Interviewer: The target is a transcobalamin-like C-terminal domain-containing protein from Enterococcaceae: MKKLNRLVLGATLIVTLAGCGAKDSQKTTESSESSAKVSIVLKEENKEFDSKEVSVKEDAVLYDVLKDNYNIEDTKGFITSIDGHKQDEKANKYWLYTINGKQAEKGVQETNVSDGDNVVFDLSKLD

The starting nanobody is: QVQLVESGGGLVQAGGSLRLSCAASWFTLFFVITGWYRQAPGKQRELVAAITGEGITNYADFVKGRFTISRGNAKNTVYLQMNSLSVEDTAVYYCATGGGAMGGDGGWGYWGQGTQVTVSS

The two are predicted to dock like this:
Amino acid sequence: MKKLNRLVLGATLIVTLAGCGAKDSQKTTESSESSAKVSIVLKEENKEFDSKEVSVKEDAVLYDVLKDNYNIEDTKGFITSIDGHKQDEKANKYWLYTINGKQAEKGVQETNVSDGDNVVFDLSKLD
Amino acid sequence: QVQLVESGGGLVQAGGSLRLSCAASWFTLFFVITGWYRQAPGKQRELVAAITGEGITNYADFVKGRFTISRGNAKNTVYLQMNSLSVEDTAVYYCATGGGAMGGDGGWGYWGQGTQVTVSS
Repeated sequence: MKKLNRLVLGATLIVTLAGCGAKDSQKTTESSESSAKVSIVLKEENKEFDSKEVSVKEDAVLYDVLKDNYNIEDTKGFITSIDGHKQDEKANKYWLYTINGKQAEKGVQETNVSDGDNVVFDLSKLD
Repeated sequence: QVQLVESGGGLVQAGGSLRLSCAASWFTLFFVITGWYRQAPGKQRELVAAITGEGITNYADFVKGRFTISRGNAKNTVYLQMNSLSVEDTAVYYCATGGGAMGGDGGWGYWGQGTQVTVSS
């Protein structure tokens, strides 16, 4: 190791620089505390009434994203209203959602979002 | 991976009773609506009963008070108690989940494999 070069080599180990412990540094480096951009569209009977893009923590729970950005009513995690648009049991109308055009496989309490996700909520009939 | 498992079907004489169960794995039924559907051979699938995460129930008109949908809070299971069964109740019974911010276009997120109910005269 040359004088400075060896130091650099040694500093290279302090160089864990790019990665102290380190791998963490790589992870999400560009987005660690910054955000995932998630598009949220709200509809009632397939008619859009709200659309916004929100910045959230990567892998945020979708329920928490809703609570932070809308007026939510729920019963123990079962969503009954978003921004005053309430379910109607007699009409069999409930809040449903898709992510990236695919039907949801779990409730919002058990679903995480990722950067670039397009989430569409629709208050519509269960058929 | 099986998401919903129905059980409790079988052969029963007219006037008899059965209790169907729908158990969920890997997600929580309290966040969603659970519905029971049935399909007889050559017929369209039809709603029998549904229960919301709030515990609100809805029944098809043909049920006429004979069936009761309920939920076992501790067991992540929804039940359909079927009393006063008749031959017209013979069908495959399916559970499905959706609503309460679950599901997608067309409504229901998951369907079980079905359990046969056969009512003999």

Designer: All structures and outcomes here are computed predictions, with no binding measured.

Interviewer: Numbering sequentially, what do leucine in place of Gly104 and tryptophan in place of Gly107 do in the binder's CDR3?

Designer: Both glycines lightly touch the target around Leu96. The mutant is predicted to bind much more weakly and has no reliable pose. The loop probably lacks room for so much bulk.

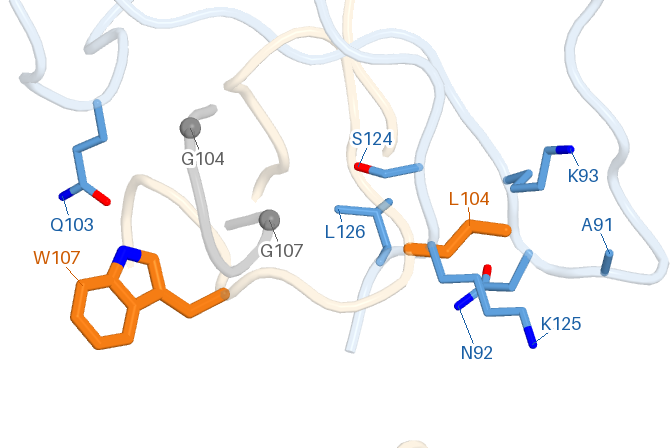
Leu104 and Trp107 overlaid near target Gln103 and Leu126, with old side chains gray, new ones orange and target residues blue. These views use one predicted model apiece and draw its polar contacts as dashes; some don't hold up in repeat predictions, and the text doesn't count them.

Interviewer: And asparagine in place of Glu54, with arginine in place of Gly109?

Designer: In CDR2, Glu54 lies against target Thr75, Phe78 and Thr80 and hydrogen-bonds to Gln87, near the like-charged Glu89. In CDR3, Gly109 grazes target Gln103 and Ala104. By the model, binding becomes far less likely. No dependable complex emerges, so any relief of charge repulsion seems outweighed.

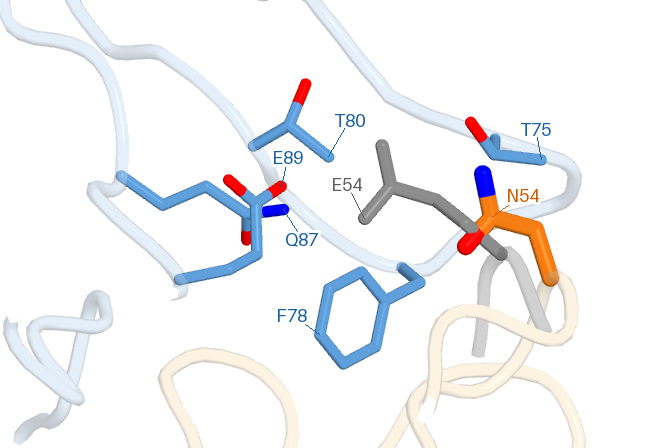
Asn54 overlaid near target Gln87 and Glu89.

Interviewer: What about threonine in place of Glu54 and alanine in place of Gly100?

Designer: Glu54 reaches target Gln87, while CDR3's Gly100 forms a backbone hydrogen bond with target Trp95. The pair is predicted to weaken binding. Both bonds disappear, perhaps because threonine is too short and alanine shifts the loop.

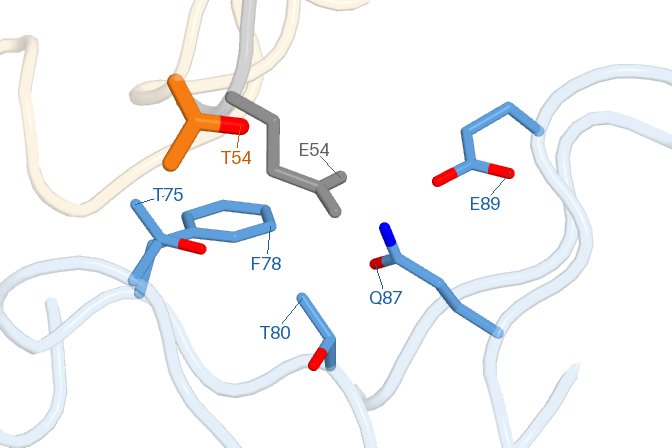
Thr54 with target Thr75, Phe78 and Gln87.

Interviewer: Aspartate in place of Phe30, and arginine in place of Asp105?

Designer: CDR1's Phe30 skims target Thr75, Lys76 and Phe78, and CDR3's Asp105 skims target Thr98. This mutant is predicted to bind more tightly and becomes the incumbent. The new residues also make only light contact, though binder Trp108 gains packing against target Asp127. Arginine may suit this acidic target, but the contacts don't settle the cause.

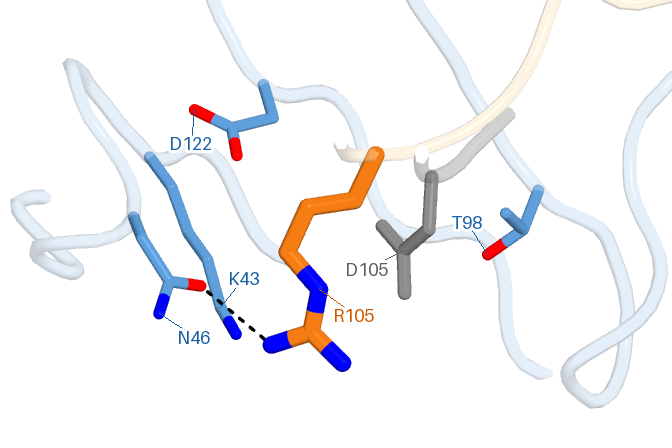
Arg105 with target Thr98 and Asp122.

Interviewer: How about leucine in place of Gly53 and asparagine in place of Ile56?

Designer: These CDR2 residues brush target Phe78 and Glu89, respectively. Predicted binding is much weaker, with no trustworthy placement. Leucine may distort the turn, or the loop may miss isoleucine's nonpolar surface.

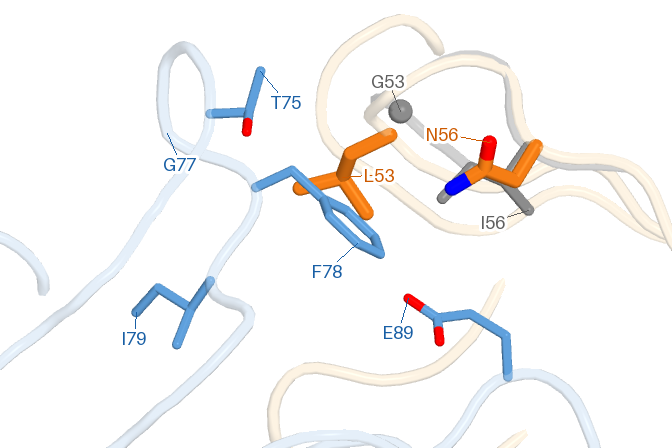
Leu53 and Asn56 overlaid near target Phe78 and Glu89.

Interviewer: Valine in place of Gly100, with threonine in place of Gly104?

Designer: Gly100 bonds to target Trp95, and Gly104 lies along the same target strand. This mutant is far less likely to bind, by the model, and its position is uncertain. Branched side chains may prevent the backbones from meeting.

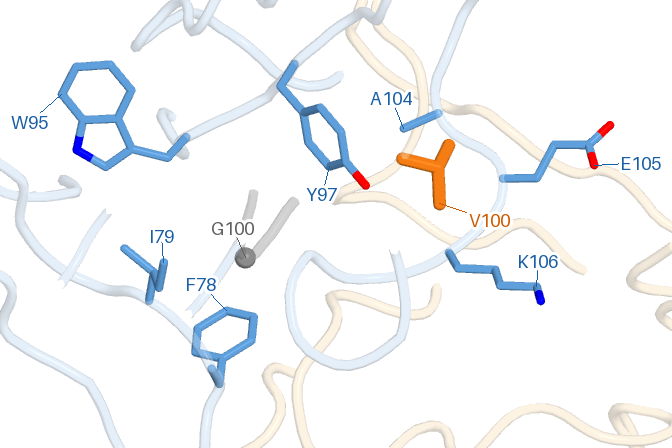
Val100 overlaid near target Ile79 and Trp95.

Interviewer: What follows from tryptophan in place of Thr52 and serine in place of Gly109?

Designer: CDR2's Thr52 rests on target Phe78 and Tyr94, while Gly109 sits by target Gln103. The mutations are predicted to weaken binding greatly. No convincing arrangement remains, possibly because tryptophan overfills the space beside those rings.

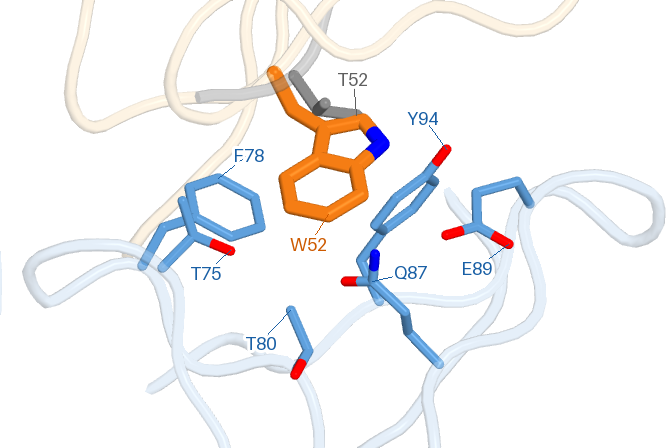
Trp52 with target Phe78 and Tyr94.

Interviewer: And leucine in place of Val32, with alanine in place of Met102?

Designer: CDR1's Val32 just reaches target Phe78 and Gly107, and CDR3's Met102 leans on target Glu105 and Lys106. Modelled binding is much weaker, and the pose is unresolved. Crowding by leucine or a poor fit for alanine could be responsible.

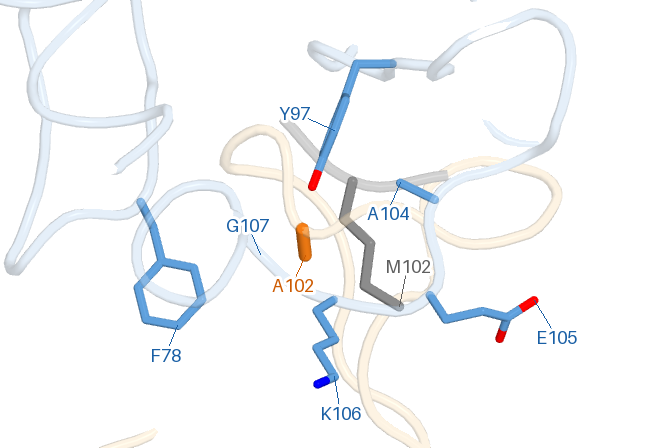
Ala102 with target Glu105 and Lys106.

Interviewer: Aspartate in place of Glu54 and lysine in place of Gly100?

Designer: The old residues hydrogen-bond to target Gln87 and Trp95, respectively. The model finds binding far less likely and cannot place the binder reliably. Aspartate keeps the charge but may lack the reach, and lysine probably has no room.

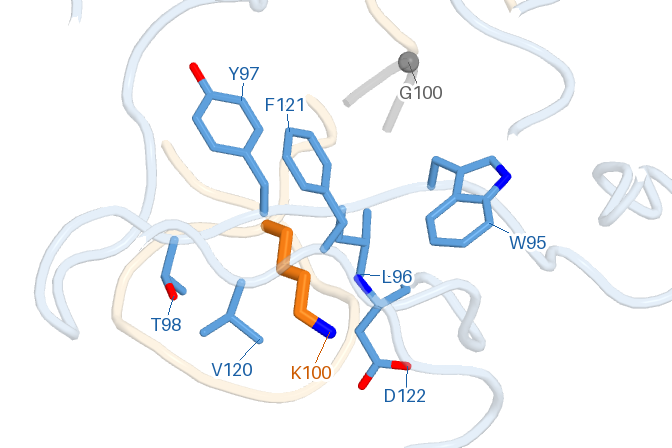
Lys100 overlaid near target Trp95 and Tyr97.

Interviewer: What about serine in place of Thr28 and lysine in place of Arg105?

Designer: CDR1's Thr28 hydrogen-bonds to target Glu110 through backbone and side chain, and Arg105 grazes target Thr98 and Gln103. Predicted binding is essentially unchanged, so the incumbent stays. Ser28 keeps the backbone bond and Lys105 the positive charge, which may be enough.

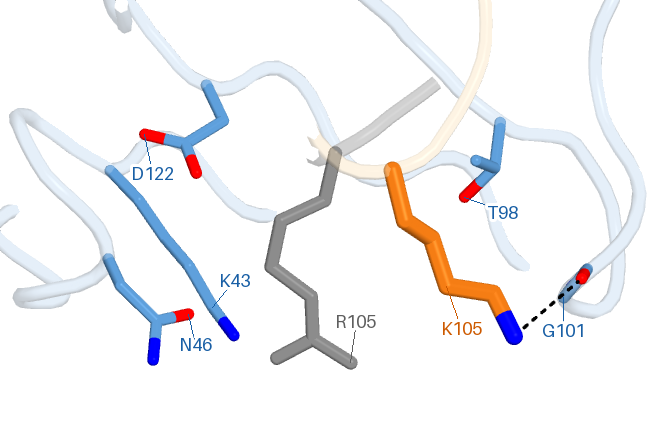
Lys105 with target Thr98 and Gly101.

Interviewer: Glutamate in place of Phe31, plus isoleucine in place of Gly109?

Designer: CDR1's Phe31 covers target Gly77, Gln109 and Glu110, while binder Gly109 borders target Ala104. The mutant is predicted to bind far more weakly, with no credible pose. Glutamate may repel target Glu110, and isoleucine may strain CDR3.

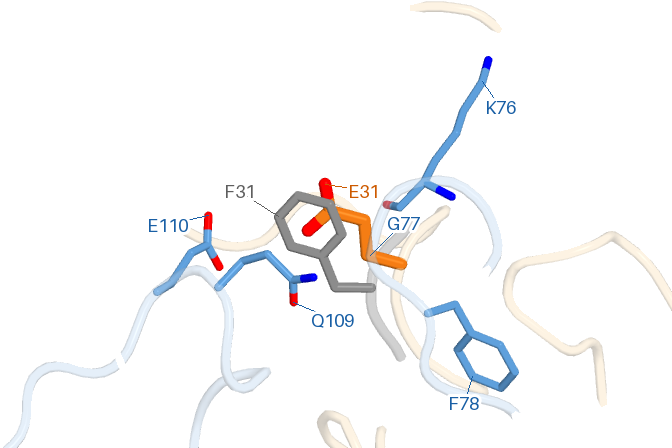
Glu31 overlaid near target Gln109 and Glu110.

Interviewer: How do threonine in place of Ile33 and tyrosine in place of Gly109 fare?

Designer: CDR1's Ile33 nestles among target Phe78, Tyr94 and Leu126, whereas Gly109 hardly meets the target. Binding is much less likely, by the model, and no clear complex forms. Threonine may be too polar for that hydrophobic patch, or tyrosine too large for the loop.

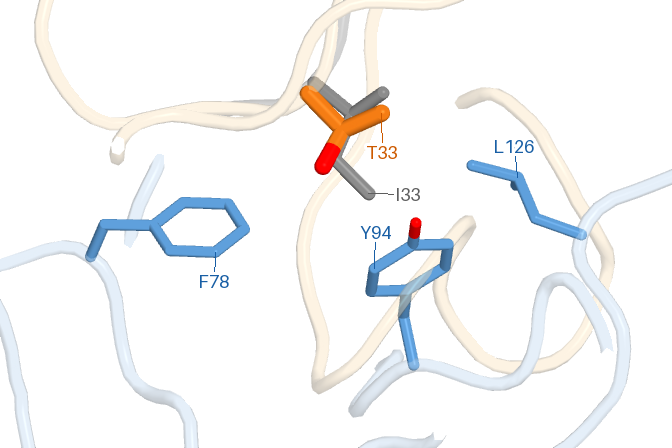
Thr33 overlaid near target Phe78, Tyr94 and Leu126.

Interviewer: And glycine in place of Met102, with lysine in place of Arg105?

Designer: Met102 lies against target Glu105 and Lys106, and Arg105 near target Thr98 and Gln103. The pair is predicted to strengthen binding greatly, making this the incumbent. Gly102 lightly touches target Trp95 through Tyr97, Lys106 and Gly107, while Lys105 keeps arginine's contacts. Binder Gly100 gains a backbone bond to target Ile79, and Glu54 packs against target Thr80. Losing methionine may let the loop settle closer. Lysine's earlier neutral showing alongside Ser28 points toward the glycine, though neither mutation appears alone.

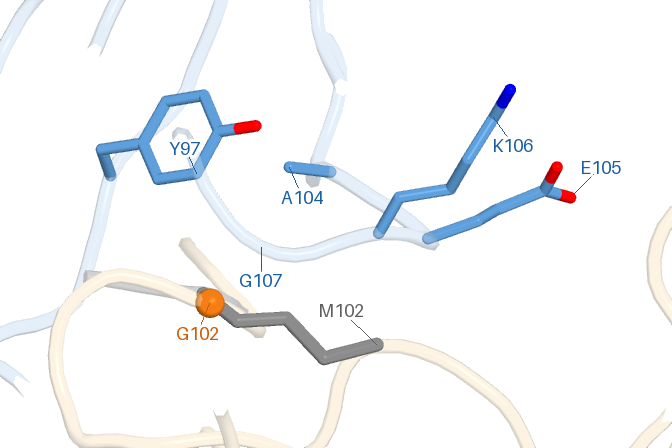
Gly102 with target Tyr97, Glu105 and Lys106.

Interviewer: What about phenylalanine in place of both Ala101 and Trp108?

Designer: In CDR3, Ala101 fits against target Ile79, Val108 and Phe121, with backbone bonds to Trp95 and Val108. Binder Trp108 covers target Leu126 and Asp127. Predicted binding is much weaker. The binder shifts, Phe101 merely brushes target Thr98 and Gln103, and Gly100 loses its backbone bonds, though Phe108 still meets target Leu126. The alanine's pocket probably cannot hold a ring.

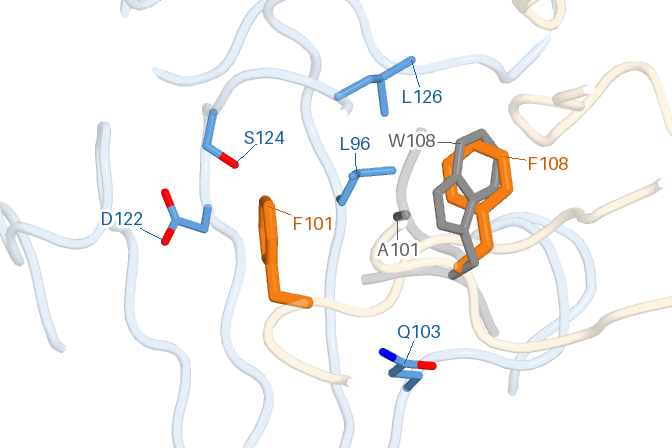
Phe101 and Phe108 near target Gln103 and Leu126, with the old binder overlaid on the new pose.

Interviewer: Asparagine in place of Glu54, with alanine in place of Gly102?

Designer: Glu54 bonds to target Gln87, and Gly102 sits beside target Tyr97. The mutant is predicted to bind far more weakly. Asn54 loses target Gln87 and Thr80, Gly100 loses its bond to target Ile79, and Trp108 its packing on target Asp127. Asparagine may be too short, and even a methyl at 102 may lift the loop.

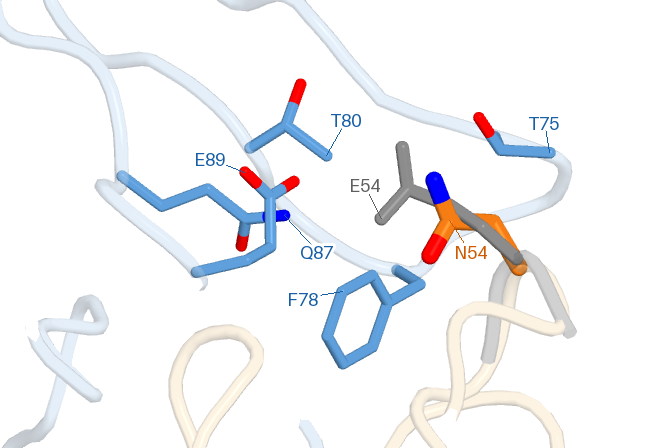
Asn54 with target Thr80 and Gln87.

Interviewer: And asparagine in place of Phe31, with alanine in place of Gly109?

Designer: Phe31 rests on target Gly77, Gln109 and Glu110, and binder Gly109 skims target Gln103 through Glu105. By the model, binding is far less likely. In a shifted pose, Ala109 packs against target Glu105, but Asn31 makes only glancing contact and Thr28 loses its backbone bond to target Glu110. The ring may help anchor CDR1.

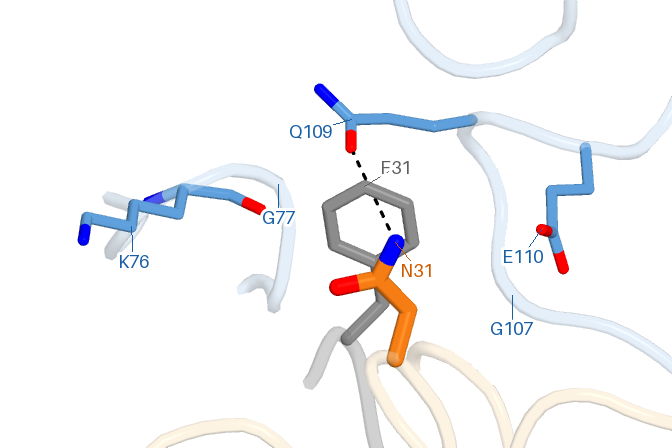
Asn31 with target Gly77, Gln109 and Glu110.

Interviewer: What about asparagine in place of both Phe31 and Glu54?

Designer: Phe31 covers the patch around target Gln109, and Glu54 reaches target Thr80 and Gln87. These mutations are predicted to weaken binding sharply. Asn31 hydrogen-bonds to target Gln109, but Asn54 misses Gln87, Thr28 loses its side-chain bond to target Glu110, and Ala101 leaves target Val108. The new bond apparently cannot repay those losses.

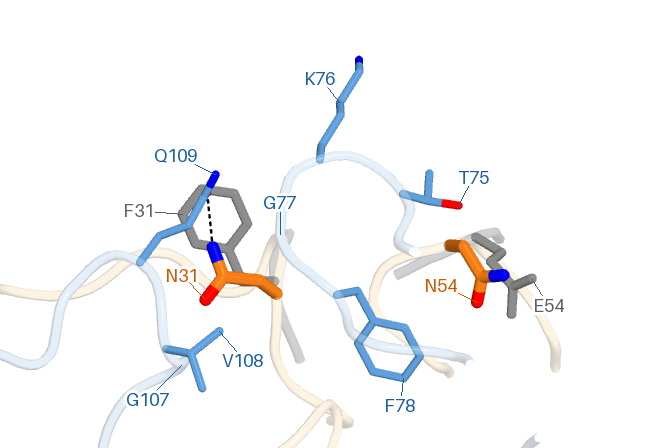
Asn31 and Asn54 with target Thr75, Phe78 and Gln109.

Interviewer: Which design comes out best?

Designer: The one carrying Asp30, Gly102 and Lys105, predicted to bind far more tightly than the start: QVQLVESGGGLVQAGGSLRLSCAASWFTLDFVITGWYRQAPGKQRELVAAITGEGITNYADFVKGRFTISRGNAKNTVYLQMNSLSVEDTAVYYCATGGGAGGGKGGWGYWGQGTQVTVSS

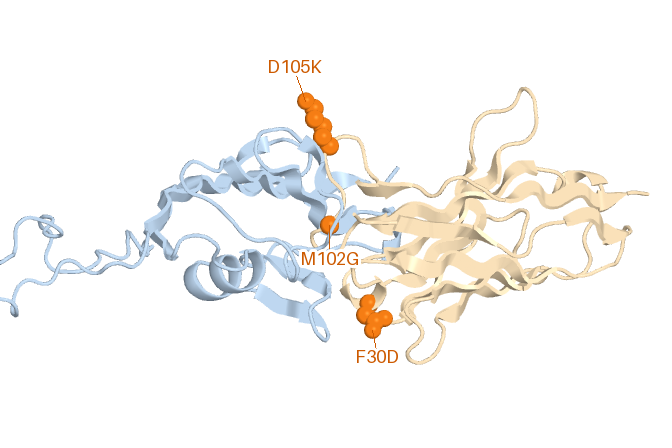
The final complex, with the target pale blue, the binder pale orange and side chains differing from the start as orange spheres.

Interviewer: What does this target want from a binder?

Designer: The predictions favor small residues at binder positions 100 to 104, where the loop's backbone bonds to target Ile79, Trp95, Ala104 and Val108, with alanine at 101 and glycine around it. They favor hydrophobic packing from binder Phe31, Ile33 and Trp108, a compact Thr52 beside target Phe78 and Tyr94, and a Glu54 long enough to reach target Gln87. Threonine or serine at 28 can hold target Glu110, and either lysine or arginine suits 105.

They disfavor bulk at the binder's loop glycines or Ala101, polar replacements at 31 and 33, and shorter side chains at 54. Because the mutations come in pairs, each single-position preference remains an inference.